# Side-chain swaps in a minibinder against a gammaproteobacterial transposase

The target is a transposase from Gammaproteobacteria, or possibly one domain of it.

Target sequence: MAKHLTDKDISNVVETLDDWPVDSKLSWDRLVEAVKHEHKIETTRQTLQKQIRIKTAFHEVKGIVSGKVLSSRPKLPPSLKIASERLETQKRTIERLERENRQLLEQFHVWLYNAHRFGVKVEQLSEALPSRPLSSKVKQKG

Starting binder sequence: SGKAARLYGRLKRIYERNRSRLDDMSQKIMKGFMENLYQLAGLEAAGKPGSAEYAQIREEALEVLDDLIDDFDPRLEDVRQLVKAVKRELQ

Predicted structure:
Amino acid sequence: MAKHLTDKDISNVVETLDDWPVDSKLSWDRLVEAVKHEHKIETTRQTLQKQIRIKTAFHEVKGIVSGKVLSSRPKLPPSLKIASERLETQKRTIERLERENRQLLEQFHVWLYNAHRFGVKVEQLSEALPSRPLSSKVKQKG
Amino acid sequence: SGKAARLYGRLKRIYERNRSRLDDMSQKIMKGFMENLYQLAGLEAAGKPGSAEYAQIREEALEVLDDLIDDFDPRLEDVRQLVKAVKRELQ
């Protein structure tokens, strides 16, 4: 019987995918065995396939492993100094992305507050976007 | 019987005839795909081949089938082609 994955479980599976050796075959069943071994996560292929974060990571890595996308991951780390510099650059990138995410969430909260002030109900905010705009002077950049 | 039931029977025969030629991972993947076909056959028997559940399981099964086709040893090209035919009919 498949168990529901916690958010930590999902993050660990994505980490396993992000670290997948580019010269190793990737399949859903191989992923199930890898996460059982590396993180002691007992799960099924179908459970993993239903998680959008895992599915997205899987397809990205599958493209690299199958040779459809050029790999940018080195097989061996460079010298310790080069590896340290790369880690520091990645840290700065993560910090920038986290800051940008917070800024977007703050803008969302401002919009939510103003929508409430002007009488927009939660149900209205949750309505799906239309498939075709009803009135639009849309200039689309090609 | 329905399409998924026919494909299940055909895939089971392919598996049984070639079991000794398949490595453990290919056997596992193939069994998982047979489970997906069994689920689809049940939905067909219940009159639900147009349901969202059927479509989701079919999509999951097609992904597993791509895994299997990718994993075959080159010496098993005959088996790969038989499995590709099953994929084409499931699509």
């Amino acid at each position: 019987m498949a168990k529901h994955l916690t958010d930590k479980d999902i993050s660990n599976v994505v980490e396993t995918l992000d670290d997948w050796p580019v010269d190793s075959k990737l399949s859903w069943d191989r992923l199930v065995e890898a996460v059982k071994h590396e993180h002691k996560i007992e799960t099924t292929r179908q459970t993993l396939q239903k998680q959008i974060r895992i599915k997205t990571a899987f397809h990205e890595v599958k493209g690299i492993v199958s040779g459809k996308v050029l790999s940018s991951r080195p097989k061996l780390p460079p010298s310790l100094k080069i590896a340290s510099e790369r880690l520091e650059t990645q840290k700065r990138t993560i910090e920038r992305l986290e800051r940008e995410n917070r800024q977007l969430l703050e803008q969302f909260h401002v919009w939510l507050y103003n929508a409430h002030r002007f009488g927009v109900k939660v149900e209205q905010l949750s309505e799906a976007l239309p498939s075709r705009p009803l009135s639009s002077k849309v200039k689309q950049k090609g | 019987s329905g399409k998924a039931a026919r494909l299940y029977g055909r895939l089971k025969r392919i598996y049984e005839r070639n079991r000794s030629r398949l490595d453990d991972m290919s056997q596992k993947i193939m069994k998982g795909f047979m489970e997906n076909l069994y689920q689809l056959a049940g939905l067909e028997a219940a009159g639900k081949p147009g349901s969202a559940e059927y479509a989701q399981i079919r999509e999951e099964a097609l992904e597993v089938l791509d895994d299997l086709i990718d994993d075959f040893d080159p010496r098993l090209e005959d088996v790969r082609q038989l499995v590709k035919a099953v994929k084409r009919e499931l699509q």

None of these binders has been made or assayed, so every structure and binding effect is a prediction.

## Round 1: V64A

The starting binder is the first template, the design against which a swap is judged. Its Val64, on helix 3, rests against the target's Arg45 and is trimmed to alanine. The two designs rank about level, and valine stays.

Ala64 still touches Arg45, whose backbone hydrogen bond with the binder shifts from Gly32 to Glu60. Valine's extra carbons seem to add little.

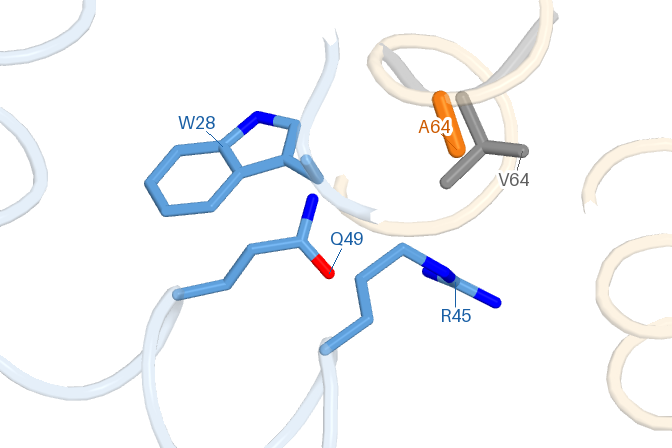
V64A with target Trp28, Arg45 and Gln49; close-ups show the old side chain in gray, the new one in orange and target residues in blue. Throughout, dashed lines are the polar contacts of just the one model drawn; the discussion ignores those that don't recur across predictions.

## Round 2: E60N

Binder Glu60, on helix 3, forms a salt bridge with target Lys50 and meets target Gln49 through packing and a backbone hydrogen bond. With asparagine in its place, the design ranks worse.

The variant cannot be placed reliably on the target, so its contacts are unknown. Asparagine may be too short to cover this patch.

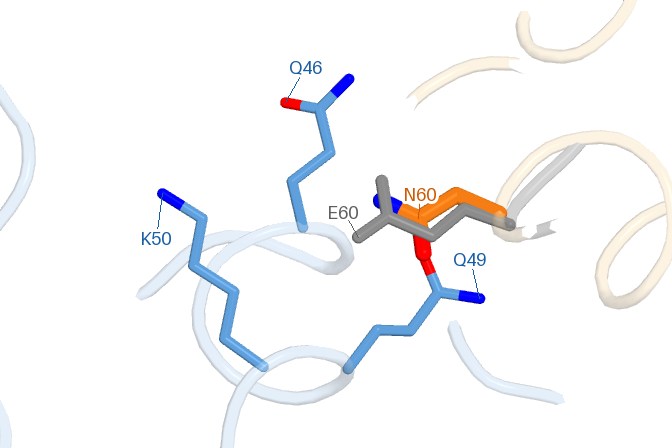
E60N beside target Gln46, Gln49 and Lys50.

## Round 3: K28S

On helix 2, serine replaces binder Lys28, which lies against the target's Asp29 and pairs with its Glu33. The calculation disfavors the swap.

No dependable complex emerges. Serine has neither lysine's length nor its positive charge, and either could matter beside these acidic residues.

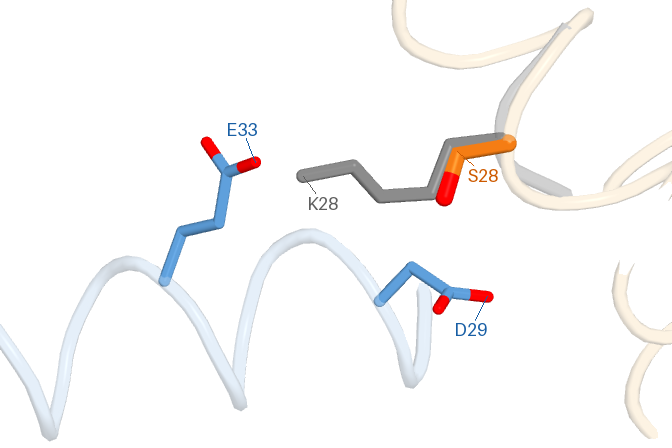
K28S overlaid on the template complex, with target Asp29 and Glu33.

## Round 4: D67S

Binder Asp67, on helix 3, touches the target's Ser27, hydrogen-bonds to its Trp28 backbone and forms a salt bridge with its Lys62. Serine here comes out behind in the prediction.

The binding geometry is uncertain, but a small neutral hydroxyl probably cannot do the several jobs of the carboxylate.

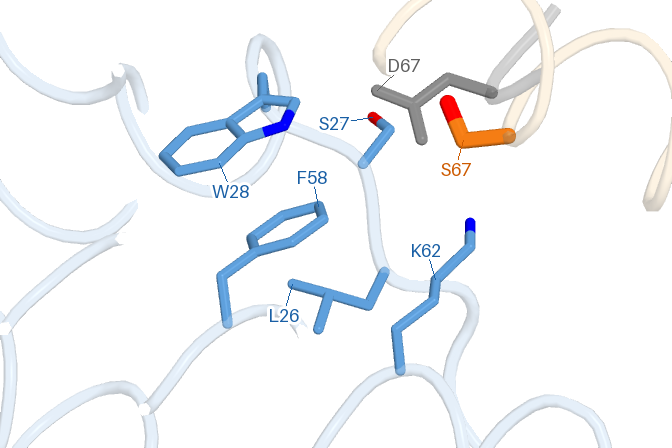
D67S overlaid on the template complex, near target Ser27, Trp28 and Lys62.

## Round 5: M25Y

Tyrosine takes the place of binder Met25, a helix 2 residue nestled against target Asp29 and Arg30. The swap is expected to reduce affinity.

The model offers no trustworthy arrangement to inspect. A rigid ring may fit poorly where flexible methionine can adapt.

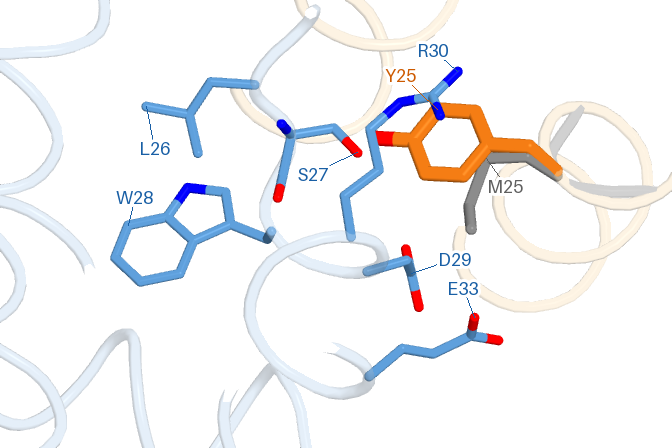
M25Y superimposed on the template complex, near target Asp29, Arg30 and Glu33.

## Round 6: K28M

Binder Lys28, which contacts target Asp29 and Glu33, now becomes methionine. This variant ranks worse than the template.

Its placement is also unresolved. Methionine keeps much of lysine's length, so this result and the serine one together suggest that the charge facing Glu33 matters.

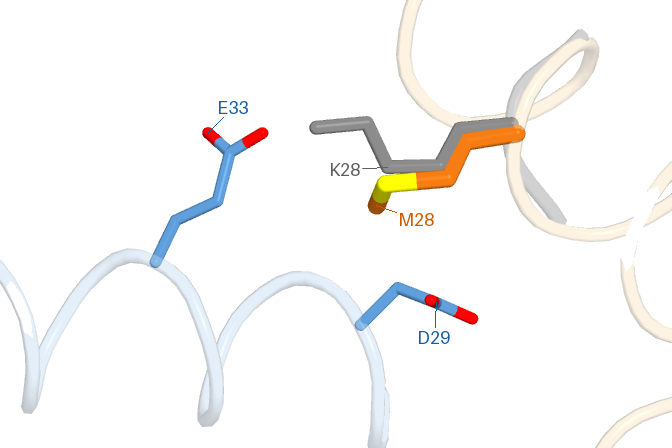
K28M superimposed on the template complex, with target Asp29 and Glu33.

## Round 7: E63V

From helix 3, binder Glu63 hydrogen-bonds to target Trp28, Gln49 and His59, and leans on that histidine. Changing it to valine is disfavored by the calculation.

The new contacts cannot be read with confidence. Valine's side chain makes no hydrogen bonds, so losing the polar network is a likely cause.

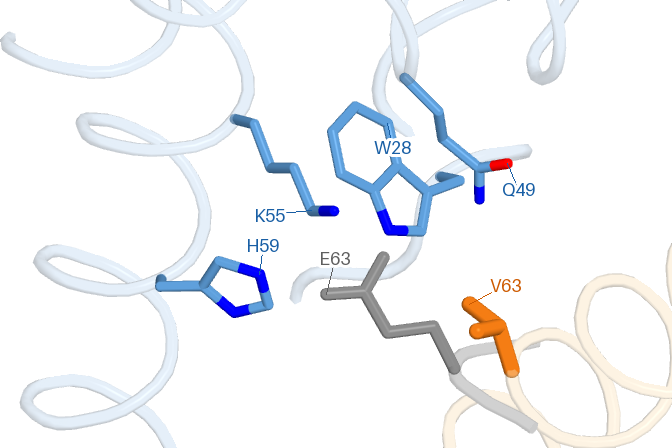
E63V among target Trp28, Gln49, Lys55 and His59.

## Round 8: D71G

Binder Asp71, on helix 3, has a salt bridge with target Arg30 and a backbone hydrogen bond with target Lys25. With glycine here, the design falls behind in the prediction.

How it would sit on the target is unclear. Glycine removes the charge and may also loosen the helix.

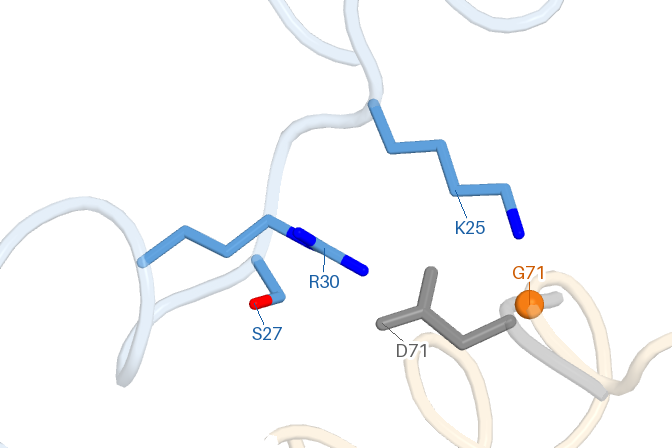
D71G overlaid on the template complex, with target Lys25, Ser27 and Arg30.

## Round 9: D71E

The same binder aspartate, partner to target Lys25 and Arg30, is lengthened to glutamate. The modelled interaction gets much stronger, and this variant becomes the template.

Glu71 keeps the same contacts. Elsewhere, target Lys55 trades its salt bridge from binder Glu59 to binder Glu63, which loses its hydrogen bond to target Gln49. These changes do not readily explain so large a gain, though the extra methylene may let the acid meet Arg30 with less strain.

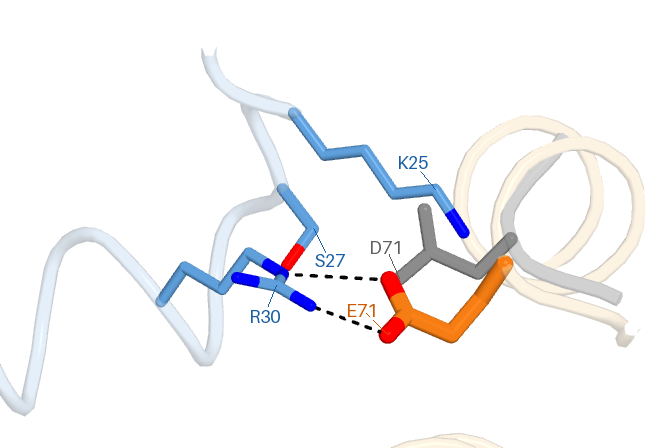
D71E beside target Lys25, Ser27 and Arg30.

## Round 10: N36Y

Binder Asn36, on helix 2, hydrogen-bonds to target Arg45 and is swapped for tyrosine. The result ranks worse than the new template.

Tyr36 hydrogen-bonds to target Arg45 and Gln49 and presses against Arg45 and Gln46. The richer contacts do not account for the setback; accommodating the ring may cost more than they return.

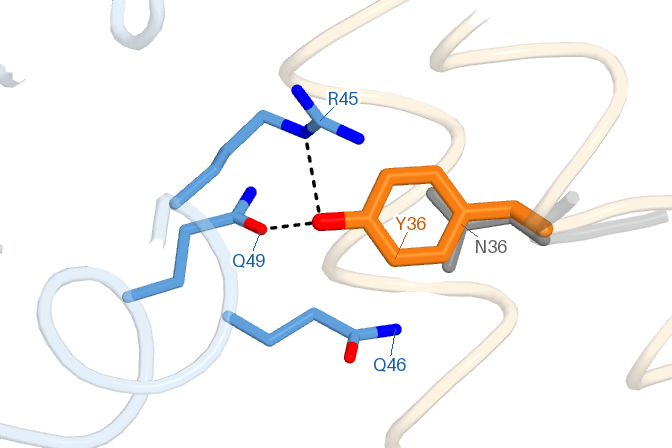
N36Y with target Arg45, Gln46 and Gln49.

## Round 11: V64H

Histidine replaces binder Val64, next to target Arg45. Affinity is expected to fall.

His64 touches and hydrogen-bonds to Arg45, and binder Asp67 gains a salt bridge to it. However, binder Asn36 loses its bond to that arginine, and binder Glu60 lets go of target Gln49. Since alanine is tolerated, the trouble may be a larger side chain disturbing its neighbors.

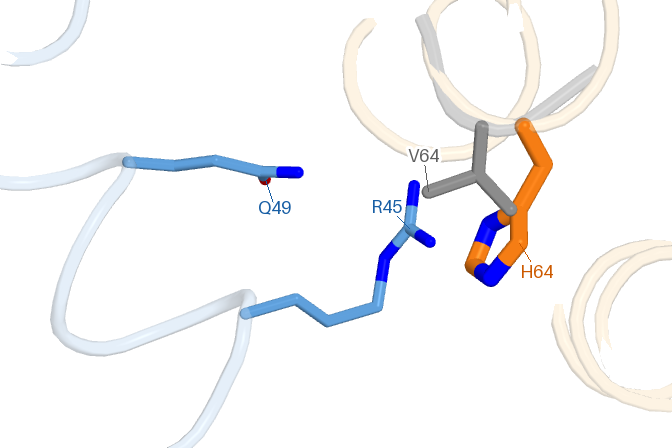
V64H near target Arg45 and Gln49.

## Round 12: E60M

Binder Glu60, which lies along target Gln49 and pairs with target Lys50, becomes methionine. The calculation favors this swap, and the template now carries E60M+D71E.

Met60 gives up the salt bridge, keeps the backbone hydrogen bond to Gln49 and spreads across target Gln46, Gln49 and Lys50. Given asparagine's poorer showing, this position appears to reward reach and packing more than charge.

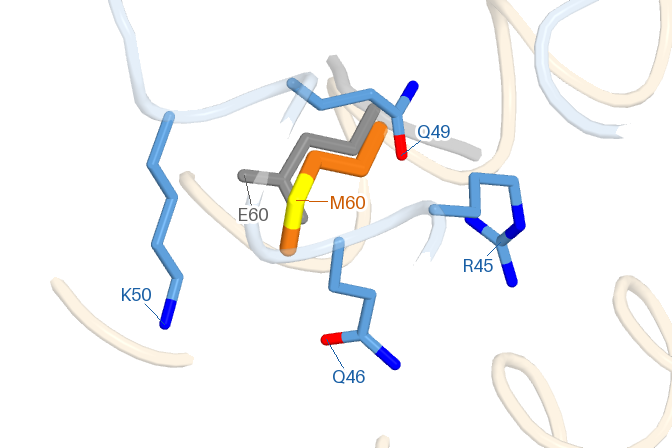
E60M among target Arg45, Gln46, Gln49 and Lys50.

## Round 13: D70N

On helix 3, binder Asp70 forms a salt bridge with target Lys62. When it becomes asparagine, the modelled interaction weakens.

Asn70 has a backbone hydrogen bond with target Lys25, but the salt bridge is gone. The two side chains are nearly the same size, which points to charge as the useful feature.

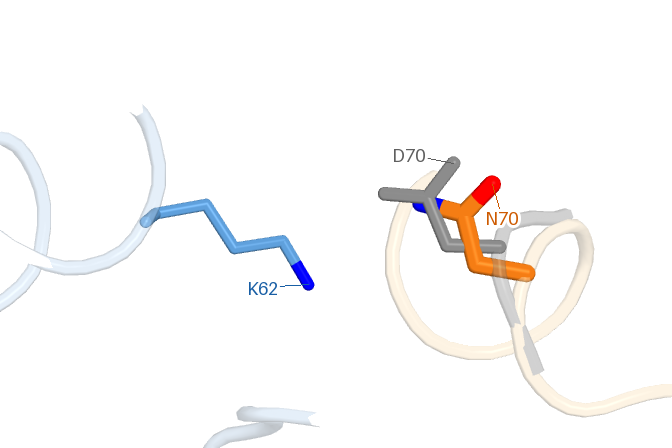
D70N beside target Lys62.

## Round 14: M25R

Binder Met25, which in this template rests on target Arg30, is exchanged for arginine. The variant comes out far behind in the prediction.

Arg25 forms salt bridges with target Asp29 and Glu33, but also brings its positive charge against Arg30. Binder Glu71 meanwhile trades its backbone hydrogen bond with target Lys25 for a hydrogen bond to target Ser27. Repulsion and rearrangement plausibly outweigh the new pairings, and, as with tyrosine, bulk may contribute.

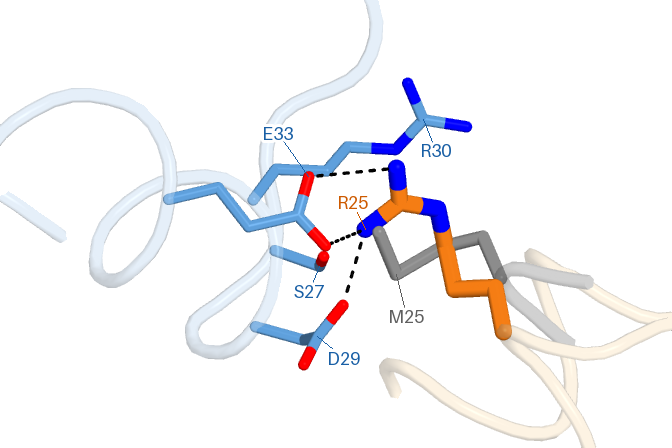
M25R with target Ser27, Asp29, Arg30 and Glu33.

## Round 15: E71D

Binder Glu71, bonded to target Lys25 and Arg30, returns to aspartate, this time with binder Met60 present. The design ranks far worse, so glutamate stays.

Asp71 makes the same kinds of contact, leaving the gap unexplained. Still, the preference for the longer acid holds in both backgrounds, consistent with an advantage in reach.

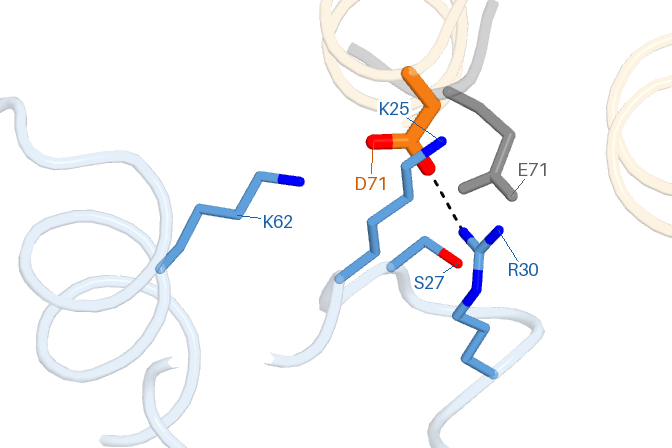
E71D near target Lys25, Ser27, Arg30 and Lys62.

## Round 16: N36D

Aspartate replaces binder Asn36, the hydrogen-bond partner of target Arg45. The swap is expected to enhance affinity and joins the template.

Asp36 forms a salt bridge with Arg45 and a hydrogen bond with target Gln46. Binder Gln39 also bonds to Gln46, and binder Gln56 settles against target Lys50. Unlike tyrosine, aspartate adds complementary charge without bulk, which probably accounts for the gain.

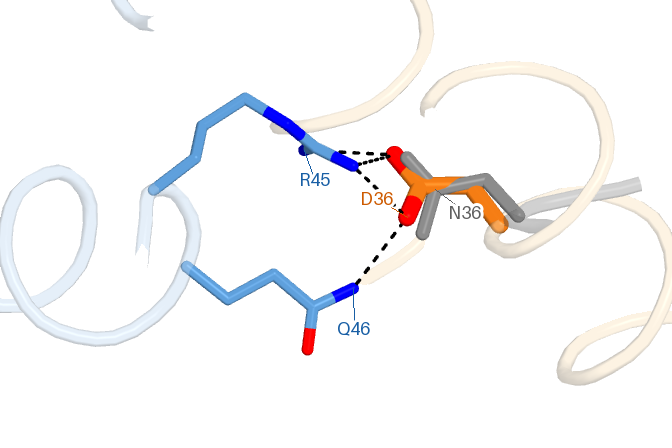
N36D beside target Arg45 and Gln46.

## Round 17: E63I

Binder Glu63 now hydrogen-bonds to the target's Trp28 and His59, lies against His59 and pairs with target Lys55. Isoleucine in its place is strongly disfavored by the calculation.

Ile63 touches only Trp28, and binder Gln56 loses contact with target Lys50. As with valine, a branched hydrocarbon seems a poor substitute for an acid among these polar partners.

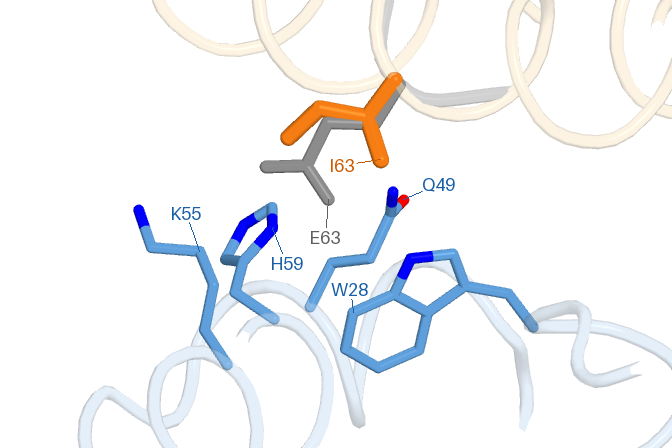
E63I among target Trp28, Gln49, Lys55 and His59.

## The design with N36D+E60M+D71E

The best design of the series carries N36D+E60M+D71E. It ranks far better than the start, and its interface is predicted with confidence.

Final binder sequence: SGKAARLYGRLKRIYERNRSRLDDMSQKIMKGFMEDLYQLAGLEAAGKPGSAEYAQIREMALEVLDDLIDEFDPRLEDVRQLVKAVKRELQ

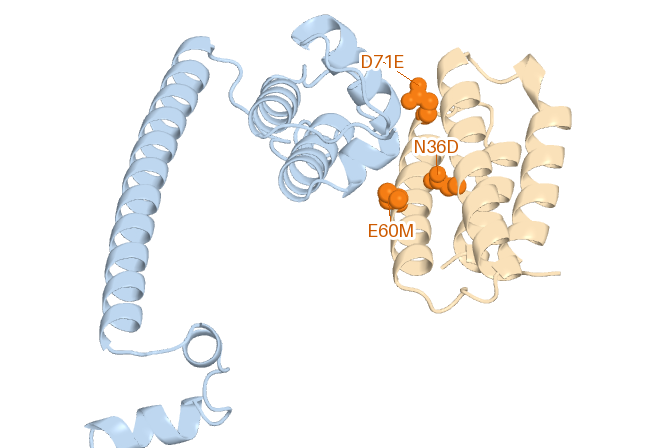
The whole final complex, with the target in pale blue, the binder in pale orange and side chains that differ from the start as orange spheres.

## What this target wants from a binder

The predictions favor a binder whose helices 2 and 3 present acids to the target's basic residues: Asp36 to Arg45, Glu63 to Lys55, Asp67 and Asp70 to Lys62, and Glu71 to Arg30. Length matters too, with glutamate strongly preferred over aspartate at binder position 71. Binder Glu63 and Asp67 also supply hydrogen bonds around target Trp28.

Elsewhere on the binder, the calculations favor a positive Lys28 facing target Glu33, and flexible methionines at positions 25 and 60 that can lie along the target's long polar side chains. Position 64 accepts either valine or alanine.

The predictions argue against neutralizing binder positions 28, 63, 67, 70 or 71, shortening position 60 to asparagine, or putting the tested rings at 25, 36 or 64. They also disfavor a positive charge beside target Arg30, even one that gains salt bridges of its own.